Q: How does an antibody grip a surface where greasy helical side chains sit beside polar ones and a highly charged loop? That is the problem at this site on a PaaI family thioesterase from Ferrovibrio.

The target is: MSVRFDASLEGWVGPFAQALIDQTAFHRWAGLELLSLASGRAEVGFTAQGEMLVFGKYVHGGVLNGLLEPPALLALLGQMREDESAMTVDVHLQHIRSVLAGERVTMTGTLLKRGRSVAFCDVTARVGDTICTTARITKTIQSKAS

The starting antibody Fv is: VH: QVQLQESGPGLVKPSETLSLTCTVSGGSVSSLRYAWGWIRQPPGKGLEWIGSIFYSGSTNYNPSLKSRVTISVDTSKNQFSLKMNSMTAADTAVYYCARILVFQLFPDSPAILQGPDYWGQGTLVTVSS VL: QSALTQPPSVSGAPGQRVAISCTGSSAYINPESPVHWYQQLPRTAPKLLIYGKLNGTSGVPDRFSGSQSGTSASLVITGLQPEDEADYFCQSVDRSLNALVFGTGTKVTVL

Structure prediction before any mutation:
């Protein structure tokens, strides 16, 4: 199914987000799928399988640490100008419930606030309605031309 | 929205240097999202990428042309340019400027994400005595 | 030589399905270097139709689709229309050189 992009997004945002998910080796290794994208919000999915599993049963917590990063950046893209870049400076997360082999995980990134040089994002990973991992992610924003 | 327009001479003598300029309107050559490229097409033939330049000055050139090609960017005029030395009849082609979506994973090494999404109208350059 | 090879021509009657192949080495066609497709109508600049396996830019009819497997990609046109008569180019990225590579081009003829 095609990803649904909010019509208000600037033209570069959709292609950029889709390519970042599809063309990055780590994202392909995890089988990430972009599900939806809007200004301030993104949804990304994957199925728990393969080398991400510990003893064939549970997703390694460290895998989730890495996979919660993309939804945060994607949630921010719609509020970034073309002369801006962003870098993660802090990730705080809590693993609340194990993700089991075969489960479908949906990660929702939400932009809480974008200031001049800092953005605050939340990301929640769920299986169905059950929250498995939450993260708060702080990004710096730099402008290269002004 | 974004528009690209090639300008420069339509006729070049053999062994001389081609100089083309692309003027960008509706967007900025300083964007972190795009690199700016040149592509050519000999009459009745296929497309050949010549090279591209990113805001930082980072360039990528077609290896078969690299020894005689220079691409530059002028942010004050919102333009980028192509110089190609030692022109021959084989260089007769329509020359296009184009916008190429990139990702900047490292400050000075943007990765191409998507081929050209906007092209200029093209300008025919004929190499003839 | 050309990094990406396409058939020189394909043809079909209106309403039919045609497919254009694009083949190369794993250096040019792989999961991190998806194939993009361009349509070039006579005397015009190429137009981006398909980026990767996804639908193309705004204004591209749904009858155009792309797929990729191994070192091959395919552009499929279902419900062929007279206005689809054009040249079609595949394009990918050589990641080692960060370079655009274009296919040899395919002329689609509507019978």
């Amino acid at each position: 199914m095609s990803v649904r992009f909010d019509a208000s997004l600037e033209g570069w945002v959709g292609p950029f987000a889709q390519a970042l998910i599809d063309q990055t080796a780590f994202h392909r290794w995890a089988g990430l799928e972009l599900l939806s994208l809007a200004s301030g919000r993104a949804e990304v999915g994957f199925t728990a399988q393969g080398e991400m599993l510990v003893f064939g049963k549970y997703v390694h917590g460290g895998v989730l640490n890495g996979l919660l990063e993309p939804p945060a950046l994607l949630a921010l893209l719609g509020q970034m100008r073309e002369d801006e870049s962003a870098m993660t400076v802090d990730v705080h997360l809590q693993h609340i419930r194990s993700v089991l082999a075969g489960e479908r995980v949906t990660m929702t990134g939400t932009l809480l606030k974008r200031g001049r040089s800092v953005a605050f994002c939340d990301v929640t990973a769920r299986v169905g309605d059950t929250i498995c991992t939450t993260a708060r992610i702080t990004k710096t924003i730099q402008s290269k031309a002004s | 929205q974004v528009q690209l327009q090639e300008s420069g001479p339509g006729l070049v003598k053999p062994s001389e240097t081609l100089s083309l300029t692309c003027t960008v309107s509706g967007g900025s050559v300083s964007s972190l999202r795009y690199a700016w490229g040149w592509i050519r097409q000999p009459p009745g033939k296929g497309l050949e990428w010549i090279g591209s330049i990113f805001y930082s000055g980072s360039t990528n050139y077609n290896p078969s042309l690299k020894s005689r090609v220079t691409i530059s960017v002028d942010t004050s005029k919102n333009q980028f340019s192509l110089k190609m030395n030692s022109m021959t009849a084989a260089d007769t082609a329509v020359y296009y400027c184009a916008r190429i979506l990139v990702f900047q994973l490292f400050p000075d090494s943007p990765a191409i994400l998507q081929g050209p999404d906007y092209w200029g109208q093209g300008t025919l350059v004929t190499v003839s005595s | 030589q050309s990094a990406l090879t396409q058939p020189p021509s394909v043809s079909g009657a209106p309403g039919q399905r045609v497919a254009i192949s694009c083949t190369g080495s794993s250096a040019y066609i792989n999961p991190e270097s998806p194939v993009h497709w361009y349509q070039q109508l006579p005397r015009t600049a190429p137009k981006l139709l398909i980026y990767g396996k996804l639908n193309g830019t705004s204004g591209v009819p749904d009858r155009f689709s792309g797929s990729q497997s191994g070192t091959s990609a395919s552009l499929v046109i279902t419900g062929l229309q007279p206005e689809d008569e054009a040249d079609y180019f595949c394009q990918s990225v050589d990641r080692s050189l960060n370079a655009l590579v274009f296919g040899t081009g395919t002329k689609v003829t509507v019978l």

A: It has to cover the nonpolar patch while finding partners for any polar groups it buries. All structures and outcomes here are computed rather than measured, with each edit's effect inferred from how a model rates the predicted interface. Numbering is sequential along each chain; binder residues are marked heavy or light, and the rest are the target's.

Q: With the start as the current lead, what comes of light P31->Q and light P34->E?

A: In CDR-L1, light P31 rests against R28 and light P34 against Q23. The variant ranks far worse and is dropped. It cannot be placed reliably on the target, so its contacts are unknown. Prolines restrict the backbone, and losing both may loosen the loop.

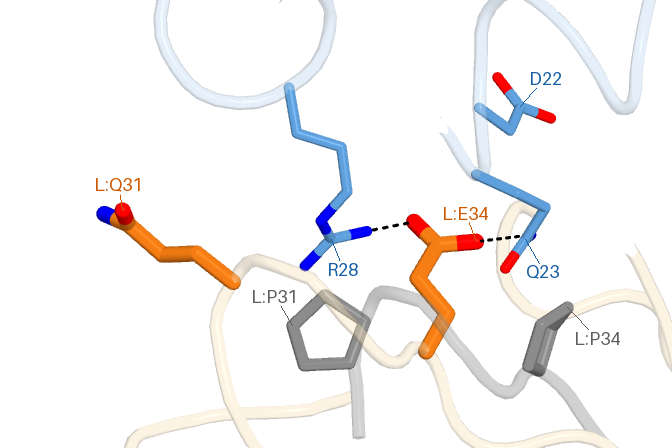
Light P34->E and light P31->Q near D22, Q23 and R28, with old side chains gray, new ones orange and target residues blue. The close-ups each come from a single predicted structure, whose polar contacts are dashed; the description keeps to bonds found in a majority of the models.

Q: What about heavy R33->Q together with light P34->E?

A: Heavy R33, in CDR-H1, lies against W12, F16 and E82 and hydrogen-bonds to the E84 backbone, while light P34 meets Q23. The pair is predicted to weaken binding greatly, and no dependable complex emerges. Glutamine may lack arginine's reach between the aromatic patch and the acidic loop, but the proline edit could equally be responsible.

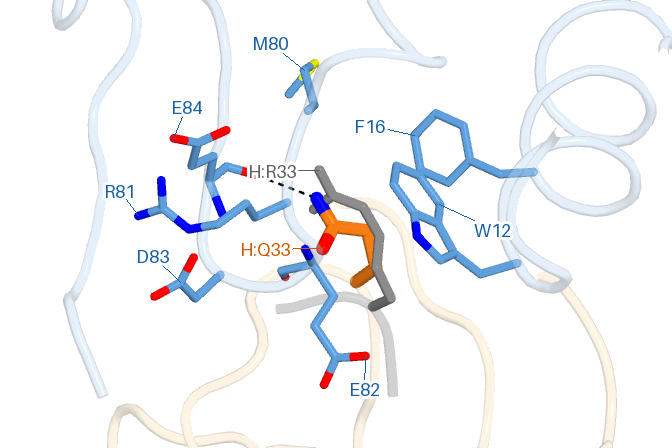
Heavy R33->Q beside W12, F16 and the stretch from M80 to E84.

Q: And heavy R33->K, heavy F106->G and light Y28->H?

A: Of these, only the arginine touches the target steadily. This variant ranks worse. Lysine keeps the same partners, including the E84 backbone, so the contacts do not explain the decline. A glycine might make CDR-H3 too flexible.

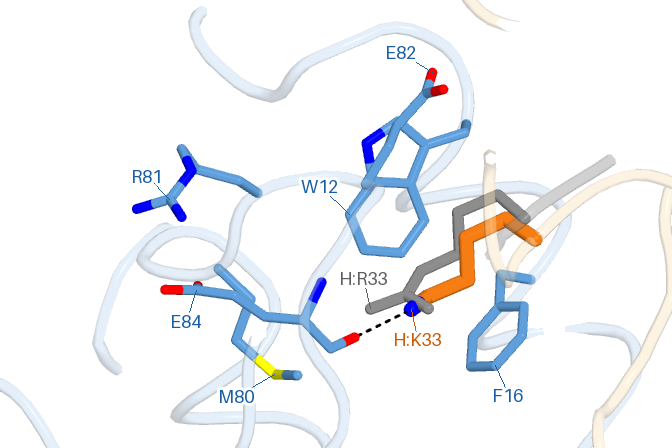
Heavy R33->K with W12, F16, E82 and E84.

Q: How do heavy L32->G, light L54->Y and light R95->K fare?

A: Heavy L32 shares a backbone hydrogen bond with E82 and touches D83, E84, S85 and K144. Light L54 meets Q18, and light R95 hydrogen-bonds to Q23. Predicted binding is much weaker, with no trustworthy placement. One possibility is that glycine removes packing and unsettles the backbone facing E82.

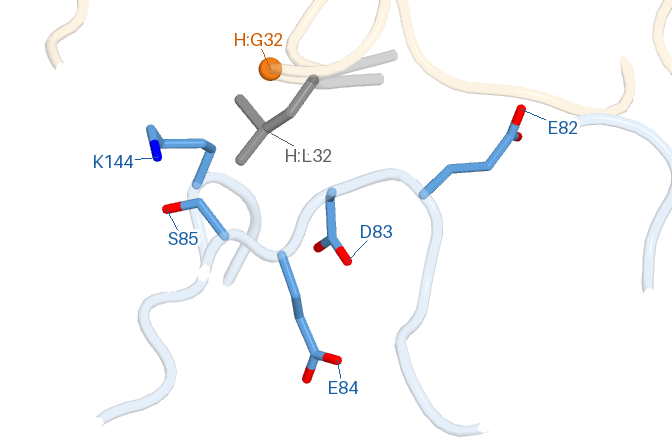
Heavy L32->G near E82, D83, E84, S85 and K144.

Q: Suppose CDR-H1 takes heavy S31->D, heavy L32->I and heavy Y34->K.

A: The serine and the leucine backbone both hydrogen-bond to E82, and the tyrosine leans on W12. The result ranks far worse. Its geometry is uncertain, but aspartate could repel E82, and lysine offers W12 no ring to lie against.

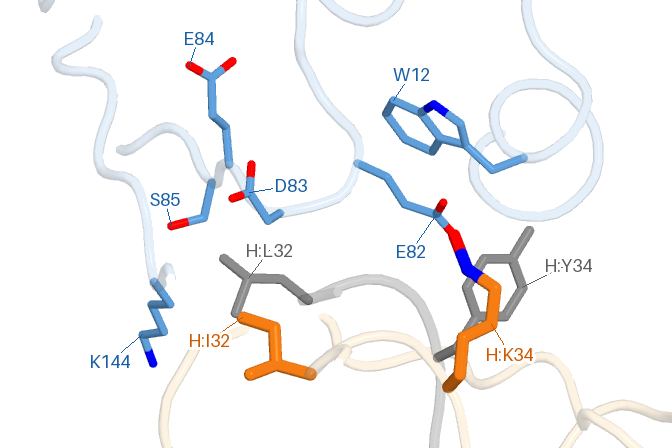
Heavy L32->I and heavy Y34->K with W12, E82 to S85, and K144.

Q: What if heavy R33->K comes with light E32->V?

A: The arginine spans W12, F16 and the acidic loop; light E32 touches A25 and hydrogen-bonds to its backbone. This combination is predicted to diminish binding sharply, leaving no reliable contacts to inspect. Valine's side chain cannot hydrogen-bond, which may add to any cost of the lysine.

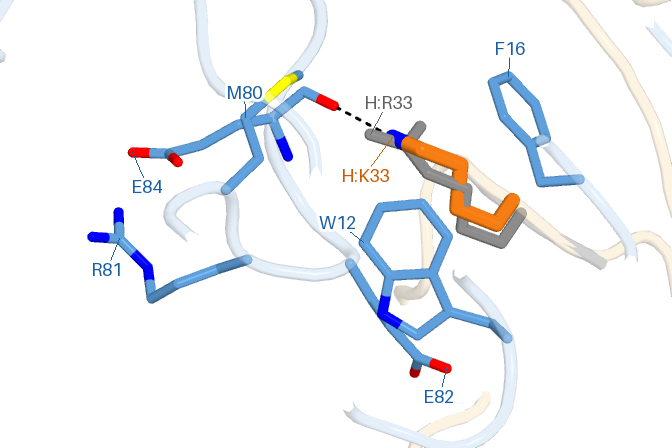
Heavy R33->K amid W12, F16, M80, R81, E82 and E84.

Q: What happens with heavy L32->N, light E32->L and light P34->S?

A: The original residues meet the E82 to S85 stretch, A25 and Q23, respectively. The variant is predicted to bind far worse, and its position on the target is unresolved. Disturbing CDR-H1 and CDR-L1 together may loosen both sides of the site.

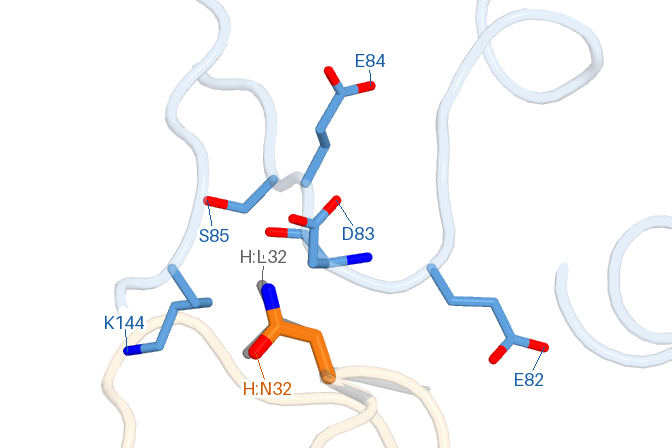
Heavy L32->N alongside E82 to S85 and K144.

Q: And heavy R33->K with light N55->S and light R95->K?

A: Heavy R33 bridges the aromatic patch and the acidic loop, light N55 has no steady partner, and light R95 bonds to Q23. This set ranks worse. Both lysines preserve the arginines' contacts, and the serine grazes S2. Elsewhere, heavy L32 loses K144 and heavy L101 loses F16, so looser packing may be the cost.

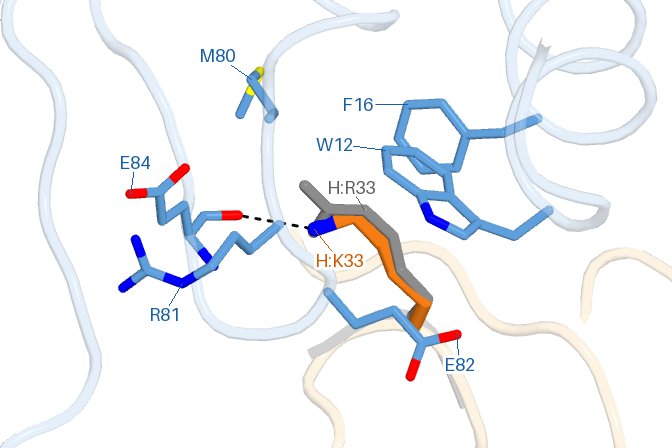
Heavy R33->K shown with W12, F16, R81, E82 and E84.

Q: What do light P31->V and light E32->D do?

A: They replace the residues touching R28 and A25. Binding is predicted to weaken, so the start remains the current lead. No secure placement is available, though the shorter aspartate might struggle to reach the A25 backbone.

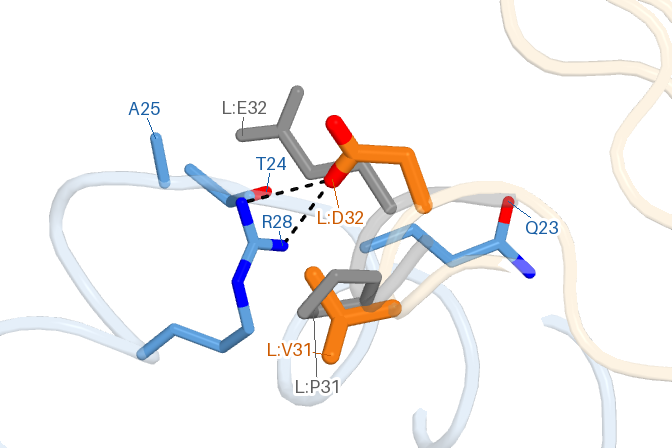
Light E32->D and light P31->V near Q23, T24, A25 and R28.

Q: How about heavy Y55->F and heavy L113->I?

A: Heavy Y55, in CDR-H2, only brushes K144. Heavy L113, in CDR-H3, covers F16 and A19 and bonds to Q23 through its backbone. The variant ranks better and becomes the current lead.

Phenylalanine now rests on K144, perhaps suiting its hydrocarbon stem, while isoleucine keeps the leucine's contacts. Light E32 gains a salt bridge to R28, and light L54 reaches P15. Against that, heavy Y34 loses W12, heavy L101 loses F16 and light Y51 loses P15. The interface seems to resettle, and neither edit can take sole credit.

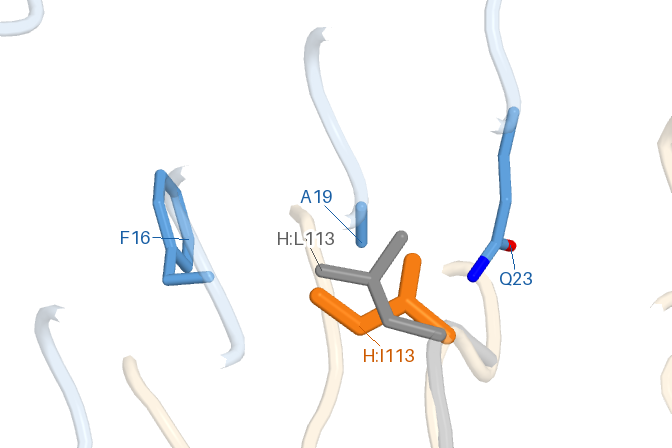
Heavy L113->I beside F16, A19 and Q23.

Q: From there, what follows from heavy F55->S and heavy I112->Y?

A: The phenylalanine lies on K144, and the isoleucine just skims Q23. Together the edits are predicted to boost binding greatly, and both carry forward.

Heavy S55 makes a backbone hydrogen bond with K144, while heavy Y112 has no steady partner. Heavy Y34 gains E82, heavy L101 gains W12 and heavy F103 gains A19, although heavy L32 leaves E84 and heavy I113 leaves F16 and A19. A shift in CDR-H3 may help, but these exchanges do not clearly explain so large a gain.

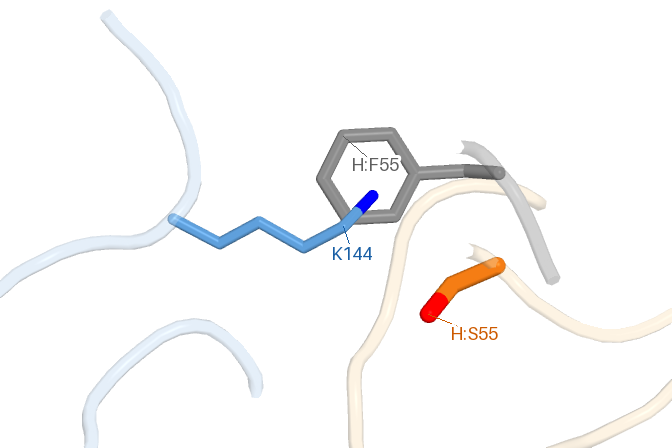
Heavy F55->S next to K144.

Q: What of heavy S55->F, heavy P107->F and heavy Y112->R?

A: The serine has that bond to K144, the proline hardly reaches S85, and the tyrosine holds nothing steadily. This variant is predicted to bind better and takes over as the current lead.

Heavy F55 again lies on K144, heavy F107 spreads across D83, S85, Q142, S143 and K144, and heavy R112 hydrogen-bonds to Q23. Heavy R33 adds a bond to the R81 backbone and heavy L105 a backbone bond to S85, while light P31 loses R28. The broad ring and the new hydrogen bond donor plausibly help, though their effects cannot be separated.

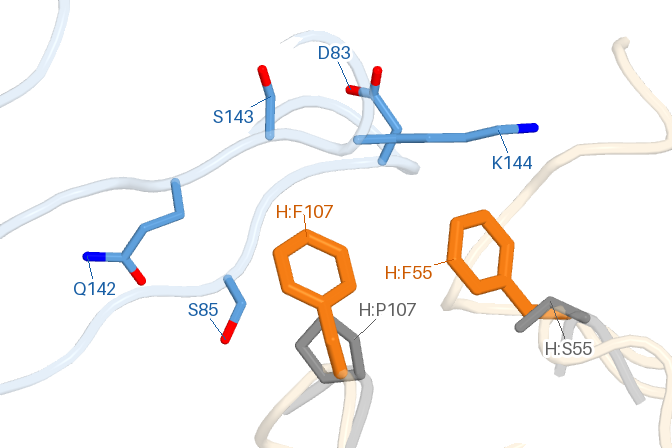
Heavy P107->F and heavy S55->F with D83, S85, Q142, S143 and K144.

Q: How do heavy S30->V, heavy R33->L and heavy L105->H compare?

A: Heavy S30 has no steady contact. Heavy R33 touches W12 and E82 and bonds to the R81 and E84 backbones; heavy L105 covers F16 and L20 and bonds to S85. The variant ranks far worse and is set aside.

Heavy L33 touches W12, F16 and E82 but makes neither hydrogen bond, and the valine and histidine find no steady partners. Heavy S31 and heavy L32 lose their bonds to E82, although the latter gains K144. The likely cost is a lost polar network plus less cover for the greasy helix face.

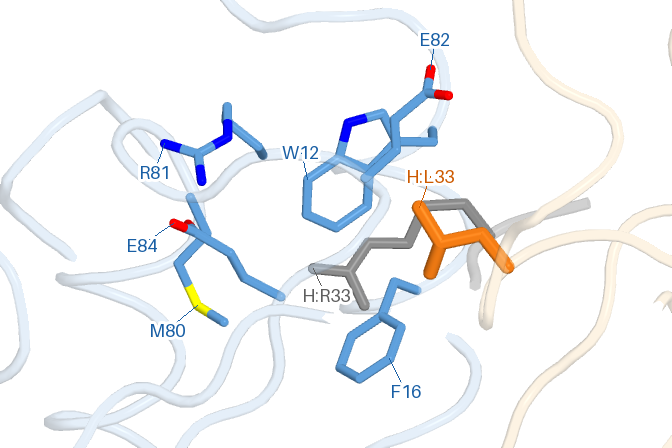
Heavy R33->L among W12, F16, R81, E82 and E84.

Q: And light E32->Y with light Y51->F?

A: Light E32 touches Q23 and forms a salt bridge with R28, while light Y51, in the framework, sits on P15. Predicted binding is about unchanged, so the current lead stays. Both new rings keep the packing, but the salt bridge goes. Light P31 regains R28, and heavy R112 switches its bond to the Q23 backbone. The gains may simply offset the losses.

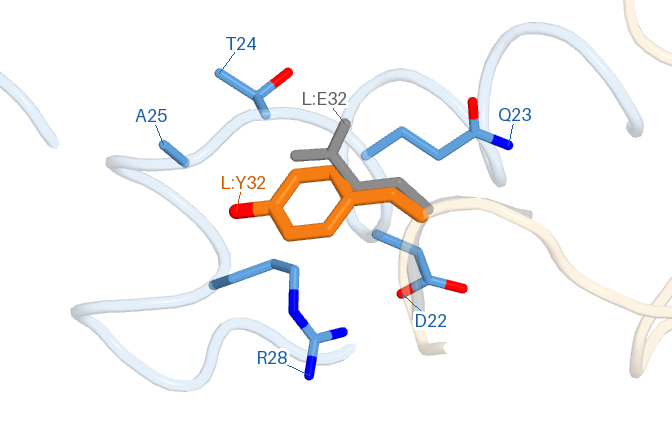
Light E32->Y near D22, Q23, T24, A25 and R28.

Q: Which design ranks best overall?

A: It is the one carrying heavy Y55->F, heavy P107->F, heavy I112->R and heavy L113->I. It ranks far better than the start, and its interface is confidently predicted.

Its sequence is: VH: QVQLQESGPGLVKPSETLSLTCTVSGGSVSSLRYAWGWIRQPPGKGLEWIGSIFFSGSTNYNPSLKSRVTISVDTSKNQFSLKMNSMTAADTAVYYCARILVFQLFFDSPARIQGPDYWGQGTLVTVSS VL: QSALTQPPSVSGAPGQRVAISCTGSSAYINPESPVHWYQQLPRTAPKLLIYGKLNGTSGVPDRFSGSQSGTSASLVITGLQPEDEADYFCQSVDRSLNALVFGTGTKVTVL

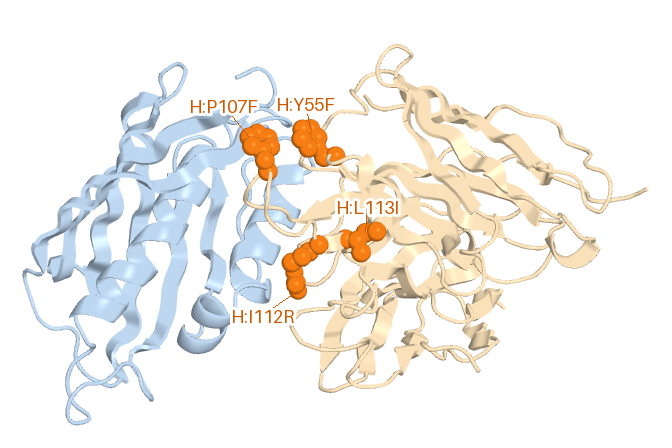
The whole final complex, with the target pale blue, the binder pale orange and side chains that differ from the start as orange spheres.

Q: So what does this target want from a binder?

A: The predictions favor nonpolar side chains on the helical patch: heavy L101 on W12 and P15, heavy F103 and heavy L105 on F16 and L20, and light L54 around P15. They favor an aromatic ring at heavy 107, against S85 and Q142 to K144. Heavy 55 can meet K144 as phenylalanine or serine, since each appears in improved variants.

On the polar side, the best model holds the charged loop through hydrogen bonds from heavy S31, the heavy L32 backbone and heavy R33. Heavy R112 and heavy Q114 bond to Q23, and light K53 pairs with D22. The salt bridge from light E32 to R28 appears dispensable when tyrosine keeps the packing.

The predictions argue against replacing heavy L32, heavy R33 or the CDR-L1 prolines at light 31 and 34, and against histidine at heavy 105. Every such variant ranks worse, though each carries several edits, so blame for any single position remains an inference.